Mutating a nanobody against the molybdopterin synthase catalytic subunit

A tyrosine sits in a short loop between a strand and a helix of our target, the bacterial molybdopterin synthase catalytic subunit. Its side chain offers a partner both an aromatic face and a hydrogen-bonding hydroxyl. The binder is a 118-residue nanobody with three variable loops, CDR1 to CDR3. All the structures and binding effects here come from computation, and none has been measured.

Target sequence: MMIRITNEIIPIDAVLASTQDEGAGGHVHFIGTIRQEDAIEGIEYQTYLPLAQKQMESVAKEAKKKWSLKKVSVVHRVGWVPVGDAAVVIAVSGVHRKEAFAACEFMINRIKEIVPIWKEGGVKCCHHH

Starting nanobody: QVQLQESGGGLVQAGGSLRLSCAASGSILSINGTGWYRQAPGKEREFVAAIIRNGRTFYADSVKGRFTISRDNAKNTVYLQMNSLKPEDTAVYYCAVALRSRPDELYWGQGTQVTVSS

Backbone model:
């Protein structure tokens, strides 16, 4: 179970692997990436720790209990996140696919609702002299 | 760099109100968010409320509807209005700020005692 807020590039393969379980037949992953919009080159994410960490742990715990999941992981990147990079990766494993889909959707929605991670000063256009 | 001055604690009867203040000075433009935490004797320090740079607020379930966090940018001060106080609200209350340059750290004040008598 990996619940982490990091200023580093998210190790997507490691996050996905962290939810492997011999009793899990359903795996669902969400990867939220920074889309190309207007003239932006990335998004600056800020946070309020340790509250963000505690709230992310709470969301994961609630999802795991509500759908009787095998394992749950979520990593959110903060700081400067370039276009094309992942800002958030969620991995869930359950016995079957139905609970894994439901839990993954619950987690991303709940994280956006209660976890204090937000965009701030995220537009950097061309470098000039 | 950032200095925090907490005030407003004291002794109050159950059902009463207090307003805590956290005045920040120094490198205040670097503040991402300000929050209040509390620690009762023999317990772990727990989150109470926070207000982040964009004005969004967060509350622990145990204080929702009773406590209100607010910010006065002109005074660089964050307030915690505590209404309908209960004996279980008795604790040392700490102001804590998050800085943009080190978003994985909190900087803590020295704390102010709040005591709620029956």
């Amino acid at each position: 179970m990996m619940i982490r807020i990091t200023n580093e590039i998210i190790p997507i393969d490691a996050v996905l692997a962290s939810t492997q379980d011999e009793g899990a037949g359903g795996h669902v992953h969400f990867i939220g990436t920074i889309r190309q919009e207007d003239a932006i080159e990335g998004i600056e994410y800020q946070t309020y720790l340790p509250l963000a960490q505690k709230q992310m742990e709470s969301v994961a715990k609630e999802a795991k209990k509500k759908w009787s999941l095998k394992k749950v992981s979520v990593v959110h990147r903060v700081g400067w996140v370039p276009v094309g990079d992942a800002a958030v990766v969620i991995a869930v494993s359950g016995v079957h696919r139905k609970e894994a889909f439901a839990a993954c959707e619950f987690m991303i929605n709940r994280i956006k609702e209660i976890v204090p991670i937000w965009k701030e000063g995220g537009v950097k256009c061309c470098h000039h002299h | 760099q950032v200095q925090l001055q907490e005030s407003g604690g004291g002794l109050v009867q159950a059902g009463g109100s207090l307003r805590l203040s956290c005045a920040a000075s120094g490198s205040i433009l670097s503040i991402n968010g300000t929050g209040w935490y509390r620690q009762a004797p023999g317990k772990e320090r727990e989150f109470v409320a926070a207000i982040i740079r964009n004005g969004r607020t967060f509350y622990a379930d145990s204080v929702k509807g009773r406590f209100t966090i607010s910010r006065d940018n002109a005074k660089n001060t964050v307030y915690l209005q505590m209404n309908s106080l209960k004996p279980e609200d008795t604790a040392v209350y700490y102001c804590a700020v998050a800085l943009r340059s080190r978003p994985d750290e909190l900087y803590w004040g020295q704390g102010t005692q709040v005591t709620v008598s029956s």

Numbering runs sequentially along each chain, without an antibody scheme. Mutations are always in the binder. Each round modifies the parent sequence, meaning the best design so far, and only an improvement replaces it.

Round 1. Glycine 35 to tryptophan in CDR1 comes with alanine 96 to threonine in CDR3. The starting design has no reliable placement on the target, so neither old residue has known contacts. With these mutations, the binder likely ranks below the parent sequence in predicted binding. It also lacks a reliable placement, leaving no contacts to explain why.

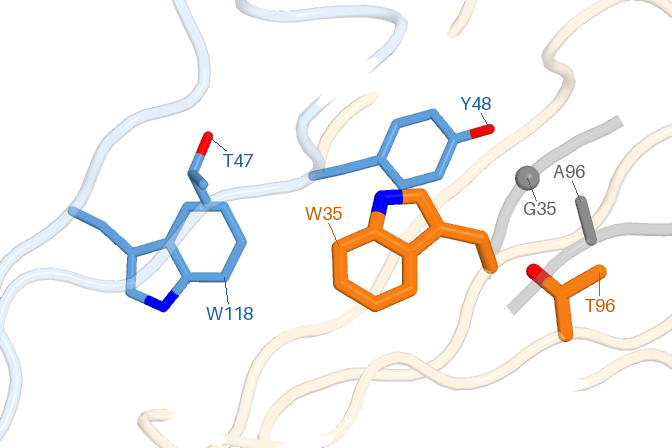
Glycine 35 to tryptophan and alanine 96 to threonine near target Thr47, Tyr48 and Trp118, with old side chains gray, new ones orange and target residues blue. Each close-up shows one of several predicted models, with close polar atoms joined by dashes; a bond that most other predictions lack is treated as absent in the text.

Round 2. Isoleucine 52 to methionine in CDR2 joins alanine 96 to tryptophan, again without known contacts. Applied to this binder, they are predicted to yield looser binding. The pose stays uncertain, so the cause is unknown.

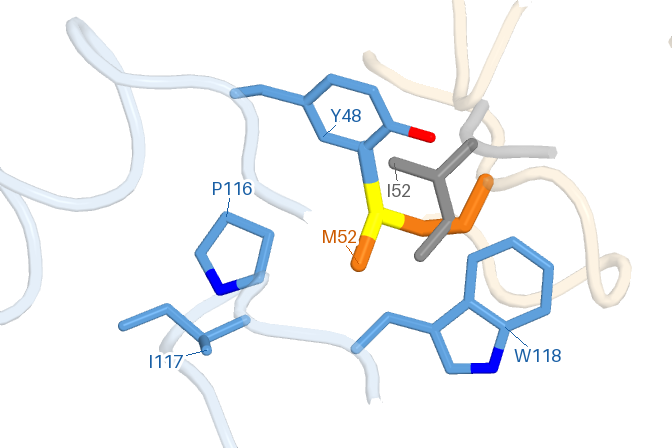
Isoleucine 52 to methionine near target Tyr48, Pro116 and Trp118.

Round 3. The mutations are threonine 34 to glycine, isoleucine 52 to threonine and alanine 96 to glutamate, one in each loop and none with established partners. The predicted change in binding is a decrease. There is still no dependable interface to interpret, and the starting design remains the parent sequence.

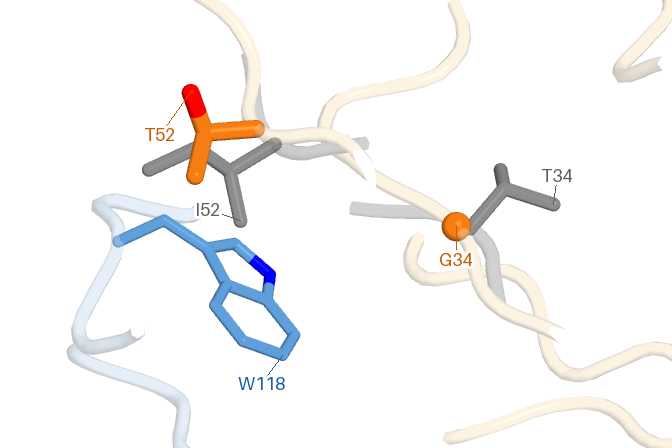
Isoleucine 52 to threonine and threonine 34 to glycine near target Trp118, with the old binder laid onto the new pose.

Round 4. Isoleucine 52 to valine and phenylalanine 58 to tyrosine in CDR2 accompany leucine 106 to aspartate in CDR3. The old residues have no assignable contacts. The modelled association seems to improve, and this becomes the parent sequence. A credible pose emerges: binder Val52 rests against target Tyr48 and Trp118, binder Tyr58 against target Leu51 and Pro116, and binder Asp106 against target Pro50. CDR2 plausibly gains by covering this largely nonpolar patch, though no mutation can be credited alone.

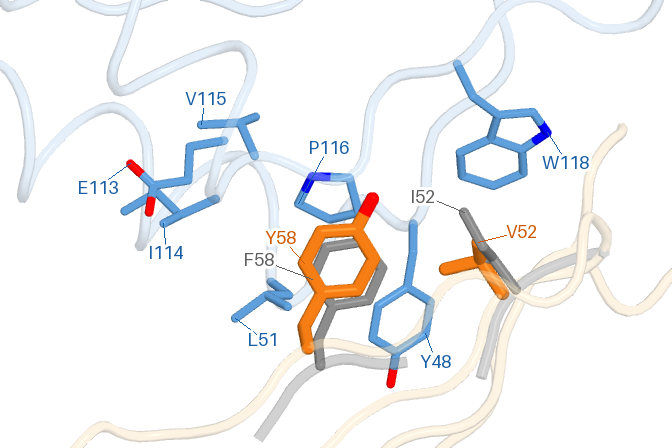
Phenylalanine 58 to tyrosine and isoleucine 52 to valine near target Tyr48, Leu51, Pro116 and Trp118.

Round 5. Valine 52 to isoleucine is paired with arginine 100 to glycine in CDR3. The valine touches target Tyr48 and Trp118; the arginine lies against target Gln46 and forms a salt bridge with target Glu120. With this pair, the binder likely ranks far above the parent sequence in predicted binding, and replaces it. Binder Ile52 keeps both aromatic partners, Gly100 just grazes target Thr47, and binder Ser101 gains a hydrogen bond to that threonine's backbone. Isoleucine may fill the space better, or glycine may let CDR3 settle against the strand. The gain comes despite losing the salt bridge and the packing of binder Asn54 and Ala98 on target Trp118 and Pro50, respectively.

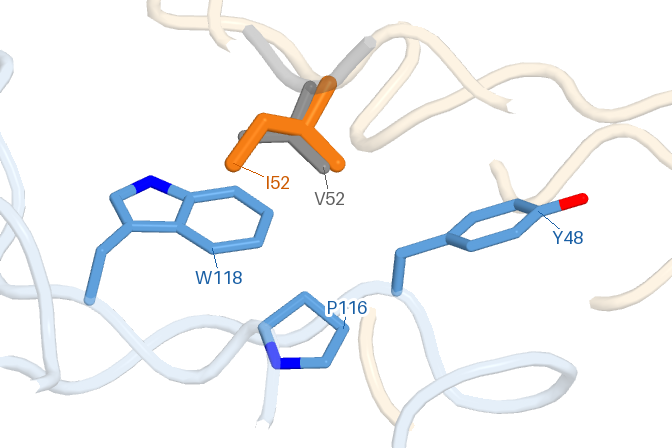
Valine 52 to isoleucine near target Tyr48, Pro116 and Trp118.

Round 6. Serine 101 to threonine comes with aspartate 106 to serine. The old serine hydrogen-bonds to target Gln46 and the Thr47 backbone, while the aspartate contacts target Pro50. Together they are predicted to yield a tighter binder, and both carry forward. Binder Thr101 hydrogen-bonds to target Asn7 and nestles against Gln46, Thr47 and Val78. Binder Ser106 only brushes target Leu49 and Pro50, and binder Ala96 now meets that proline. Threonine's extra methyl may add packing, and removing a charge beside nonpolar residues may also help.

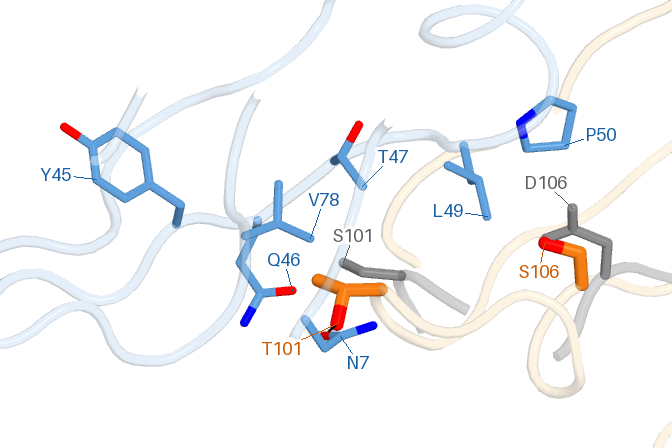
Serine 101 to threonine and aspartate 106 to serine near target Asn7, Gln46, Thr47, Pro50 and Val78.

Round 7. Arginine 53 to tyrosine in CDR2 joins serine 106 to methionine. The arginine forms a salt bridge with target Glu120, and the serine skims target Leu49 and Pro50. Predicted binding shows a large decrease. Binder Tyr53 leans on target Trp118 and binder Met106 on target Leu49 and Pro50, while binder Ala96 loses that proline. The added packing apparently cannot repay the lost charge pair, or methionine may crowd the helix.

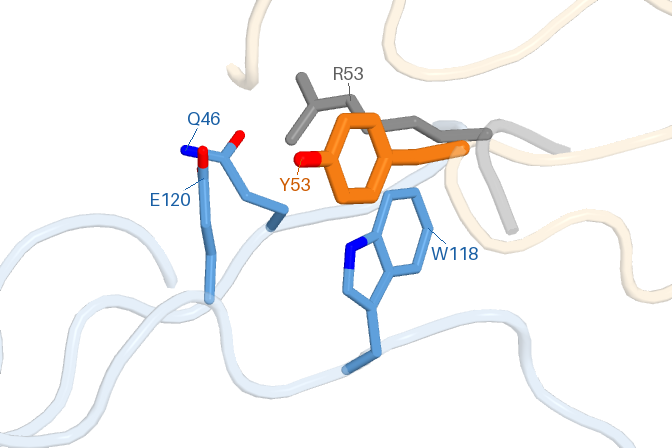
Arginine 53 to tyrosine near target Gln46, Trp118 and Glu120.

Round 8. The mutations are glycine 35 to arginine, glycine 100 to asparagine and threonine 101 to isoleucine. Binder Gly35 hydrogen-bonds through its backbone to target Tyr48, Gly100 grazes target Thr47, and Thr101 bonds to target Asn7 while packing nearby. The modelled association seems to deteriorate sharply. No trustworthy pose remains. Arginine may be too bulky beside the tyrosine, and isoleucine lacks threonine's hydroxyl, but these effects cannot be separated.

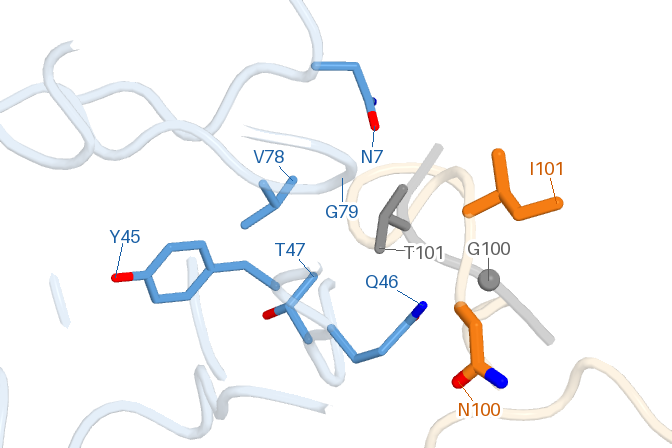
Threonine 101 to isoleucine and glycine 100 to asparagine near target Asn7, Gln46, Thr47 and Val78, with the variant laid onto the earlier pose.

Round 9. Glycine 33 to valine accompanies isoleucine 52 to tyrosine and tyrosine 58 to isoleucine. The glycine lightly touches target Tyr48, the isoleucine spans target Tyr48 and Trp118, and the tyrosine covers target Leu51 and Pro116. With these, the binder likely ranks far below the parent sequence in predicted binding. Its placement becomes uncertain. Swapping two largely hydrophobic residues changes their shapes, which may spoil the fit.

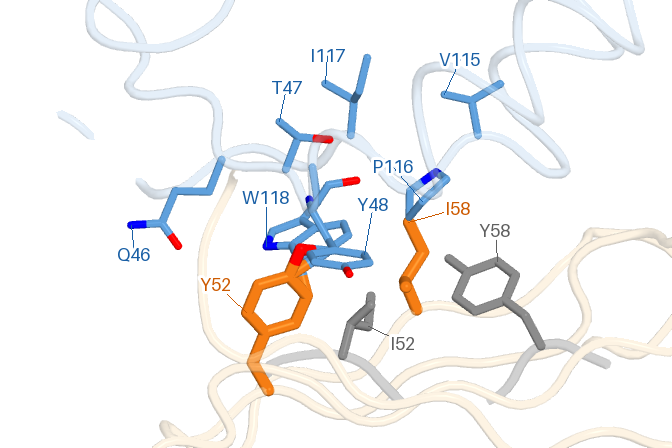
Isoleucine 52 to tyrosine and tyrosine 58 to isoleucine near target Tyr48, Pro116 and Trp118.

Round 10. Isoleucine 52 to leucine comes with valine 97 to tyrosine. The isoleucine contacts target Tyr48 and Trp118, while the valine scarcely reaches Tyr48. The pair is predicted to yield a much looser binder. Binder Leu52 leaves both rings for target Pro116, binder Tyr97 remains marginal, and binder Ala96 loses target Pro50. Leucine matches isoleucine in size, so the branch position may matter, although the tyrosine could share the blame.

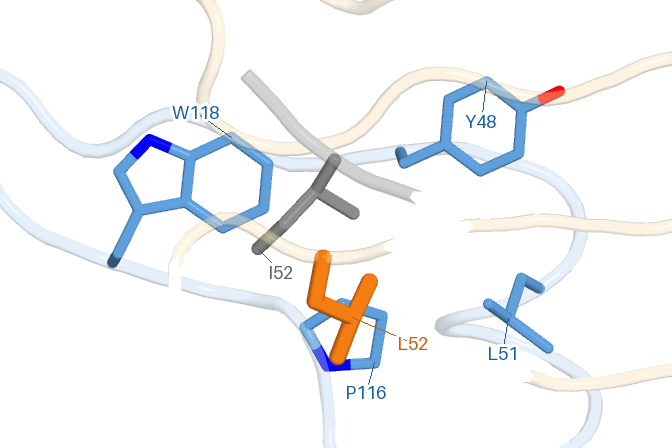
Isoleucine 52 to leucine near target Tyr48, Pro116 and Trp118.

Round 11. Glycine 33 to aspartate, tyrosine 58 to phenylalanine and threonine 101 to arginine enter together. The old residues respectively brush target Tyr48, cover target Leu51 and Pro116, and bond to target Asn7 beside Gln46, Thr47 and Val78. The predicted change in binding is a steep decrease. The model cannot place this variant reliably; perhaps the two new charged side chains do not fit where small ones sat.

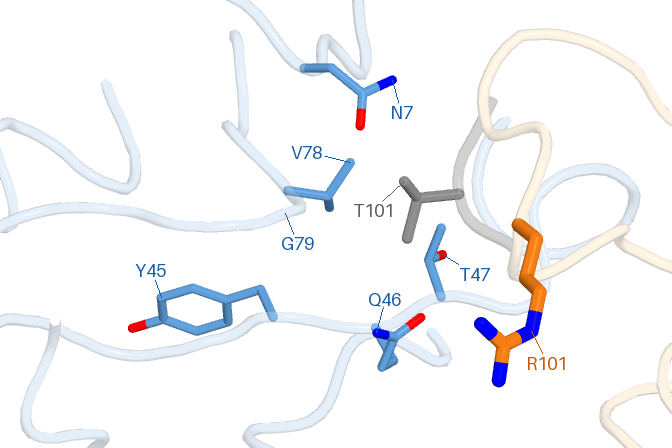
Threonine 101 to arginine near target Asn7, Gln46, Thr47 and Val78, with the variant laid onto the earlier pose.

Round 12. Threonine 101 to serine is paired with arginine 102 to isoleucine. Both old residues contact target Asn7, the threonine also reaching Gln46, Thr47 and Val78. The modelled association seems to hold, so the parent sequence stays. Binder Ser101 only skims target Leu49, but binder Ile102 spreads over target Ile5, Thr6, Asn7 and Val78. Other contacts shuffle around the helix. Isoleucine's packing may compensate for what threonine provided.

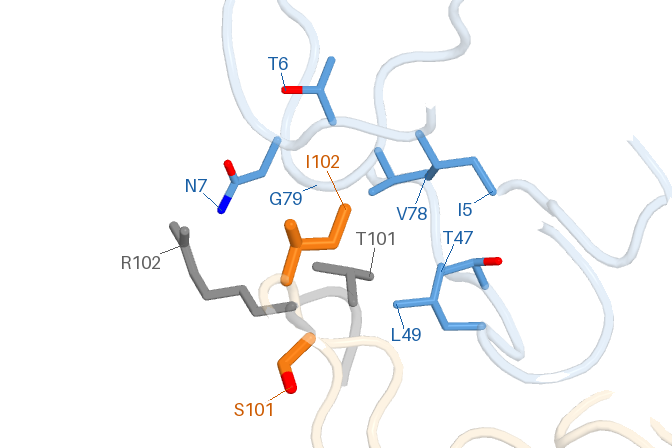
Threonine 101 to serine and arginine 102 to isoleucine near target Ile5, Asn7, Leu49 and Val78.

Round 13. The mutations are threonine 34 to arginine, glycine 35 to serine and alanine 96 to isoleucine. The threonine grazes target Tyr48, the other two hydrogen-bond to it through their backbones, and the alanine also touches target Pro50. With these, the binder likely ranks below the parent sequence in predicted binding. Those contacts survive, and binder Ser35 adds packing and another hydrogen bond to target Tyr48. However, binder Tyr37 trades its bond with that tyrosine for one to the target Pro50 backbone, and binder Ala50 loses touch with the tyrosine. Larger side chains may be displacing the ring.

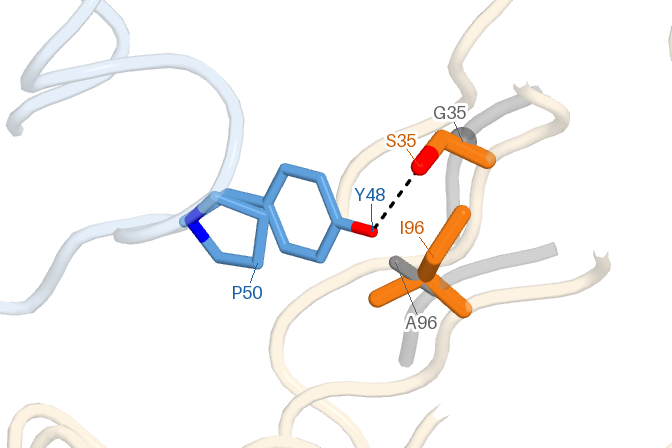
Alanine 96 to isoleucine and glycine 35 to serine near target Tyr48 and Pro50.

Round 14. Alanine 96 to phenylalanine joins threonine 101 to lysine. The alanine engages target Tyr48 and Pro50, and the threonine engages target Asn7, Gln46, Thr47 and Val78. These mutations are predicted to yield a far looser binder. No dependable pose survives, possibly because both put much larger side chains into close quarters.

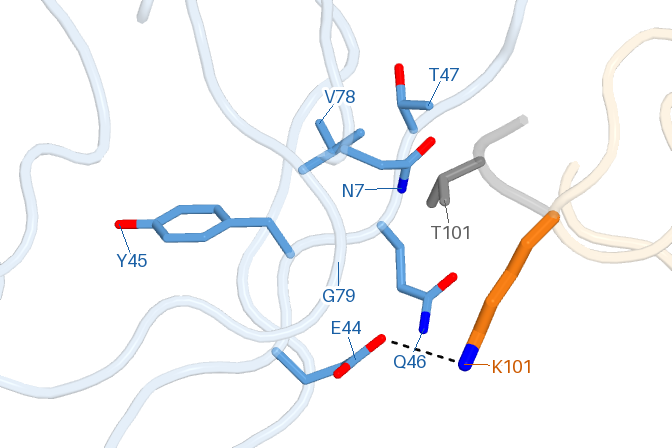
Threonine 101 to lysine near target Asn7, Gln46, Thr47 and Val78.

Round 15. Arginine 56 to phenylalanine in CDR2 comes with arginine 102 to tyrosine. The first arginine hydrogen-bonds to the backbone of target Glu113, and the second rests on target Asn7. Predicted binding falls steeply. Binder Tyr102 keeps that contact, but Phe56 finds no stable partner, and binder Ile52 slips off target Tyr48. Phenylalanine's side chain cannot donate a hydrogen bond, so CDR2 may have lost an anchor.

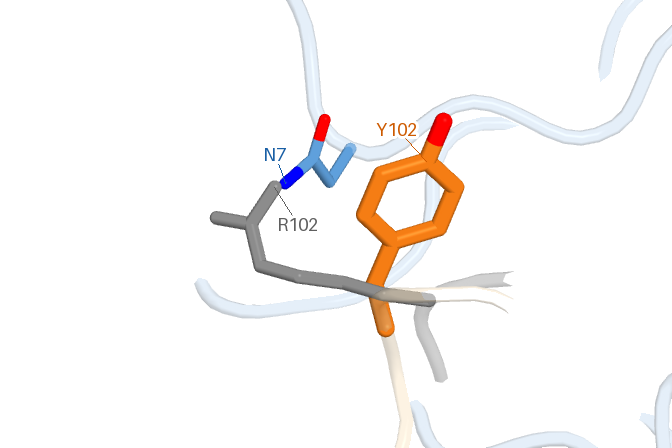
Arginine 102 to tyrosine near target Asn7.

Round 16. Alanine 50 to leucine accompanies arginine 53 to proline, both in CDR2. The alanine touches target Tyr48, and the arginine pairs with target Glu120. The modelled association seems to deteriorate. Binder Leu50 reaches target Tyr48 and Pro116, and binder Pro53 meets target Trp118 without a salt bridge. Binder Tyr37 and Ile52 lose their hydrogen bond and packing, respectively, with target Tyr48, and binder Asn32 loses its bond to the target Thr47 backbone. Crowding or the missing charge could be responsible, despite some new contacts.

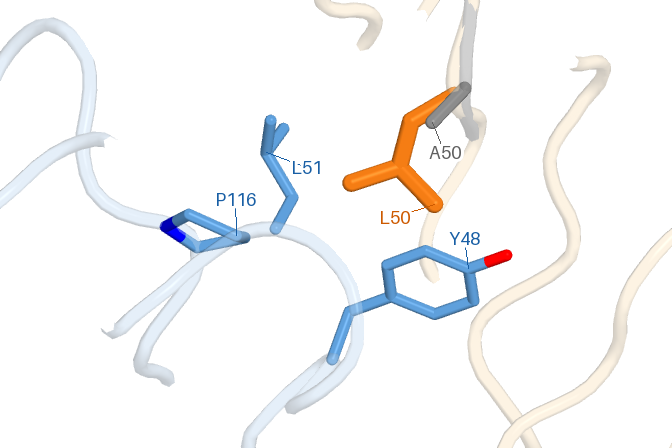
Alanine 50 to leucine near target Tyr48, Leu51 and Pro116, with the old binder laid onto the new pose.

Round 17. The mutations are tyrosine 58 to phenylalanine, alanine 96 to histidine and proline 103 to glycine. The tyrosine covers target Leu51 and Pro116, the alanine engages target Tyr48 and Pro50, and the proline touches target Leu49. With these, the binder likely ranks far below the parent sequence in predicted binding. Binder Phe58 keeps its partners and adds target Ile114, binder His96 bonds to and packs against target Tyr48, and binder Gly103 bonds to the target Thr47 backbone. Yet binder Asn32, Gly35 and Thr101 all lose hydrogen bonds, suggesting that histidine's bulk or glycine's flexibility disturbs the fit.

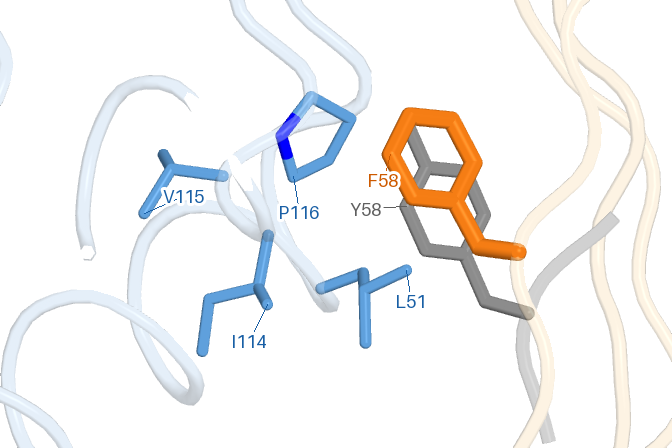
Tyrosine 58 to phenylalanine near target Leu51, Ile114 and Pro116.

Round 18. Glycine 35 to glutamine, arginine 53 to asparagine and serine 106 to arginine enter together. The old residues respectively bond to target Tyr48, pair with target Glu120, and brush target Leu49 and Pro50. The mutations are predicted to yield a much looser binder. The pose becomes unreliable; crowding, loss of the charge pair and a charge beside nonpolar residues are all possible causes.

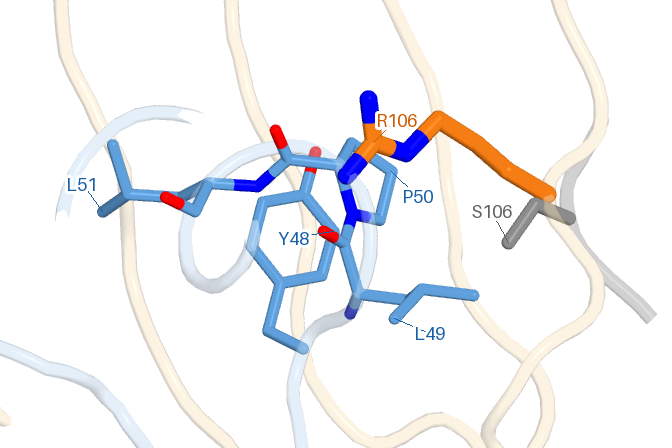
Serine 106 to arginine near target Tyr48, Leu49, Pro50 and Leu51, with the variant laid onto the earlier pose.

The best design is the one from round 6, with a confidently modelled interface and far better predicted binding than the start. It carries phenylalanine 58 to tyrosine, arginine 100 to glycine, serine 101 to threonine and leucine 106 to serine, with position 52 back at isoleucine.

Final nanobody: QVQLQESGGGLVQAGGSLRLSCAASGSILSINGTGWYRQAPGKEREFVAAIIRNGRTYYADSVKGRFTISRDNAKNTVYLQMNSLKPEDTAVYYCAVALGTRPDESYWGQGTQVTVSS

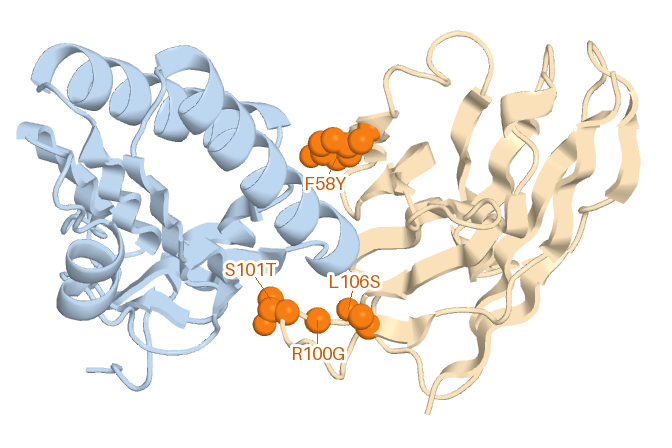
The final complex, with the target pale blue, the binder pale orange and side chains that differ from the start as orange spheres.

What does this target want? Every round combines mutations, so individual preferences are inferences. Above all, the predictions favor a close fit around target Tyr48. Binder Gly35 and Ala96 hydrogen-bond to it through their backbones, framework Tyr37 adds another bond, and Ala50 and Ala98 pack against it. Every variant enlarging binder position 35, 50 or 96 fares worse.

On the neighboring nonpolar surface, the predictions favor binder Ile52 against target Tyr48 and Trp118, and an aromatic residue, preferably tyrosine, at binder position 58 over target Leu51 and Pro116. Framework Phe47 and Trp108 cover target Leu51 and Pro50. Around the edges, they favor binder Arg53 for target Glu120, binder Arg56 for the target Glu113 backbone, and binder Asn32 for target Gln46 and Thr47.

In CDR3, they favor glycine at 100, serine at 106 and a small hydroxyl-bearing residue at 101, with threonine reaching target Asn7 and Val78. They weigh against long side chains at binder positions 101 and 106, against trading the CDR2 arginines for nonpolar packing, and against added bulk that disturbs the hydrogen bonds around target Tyr48.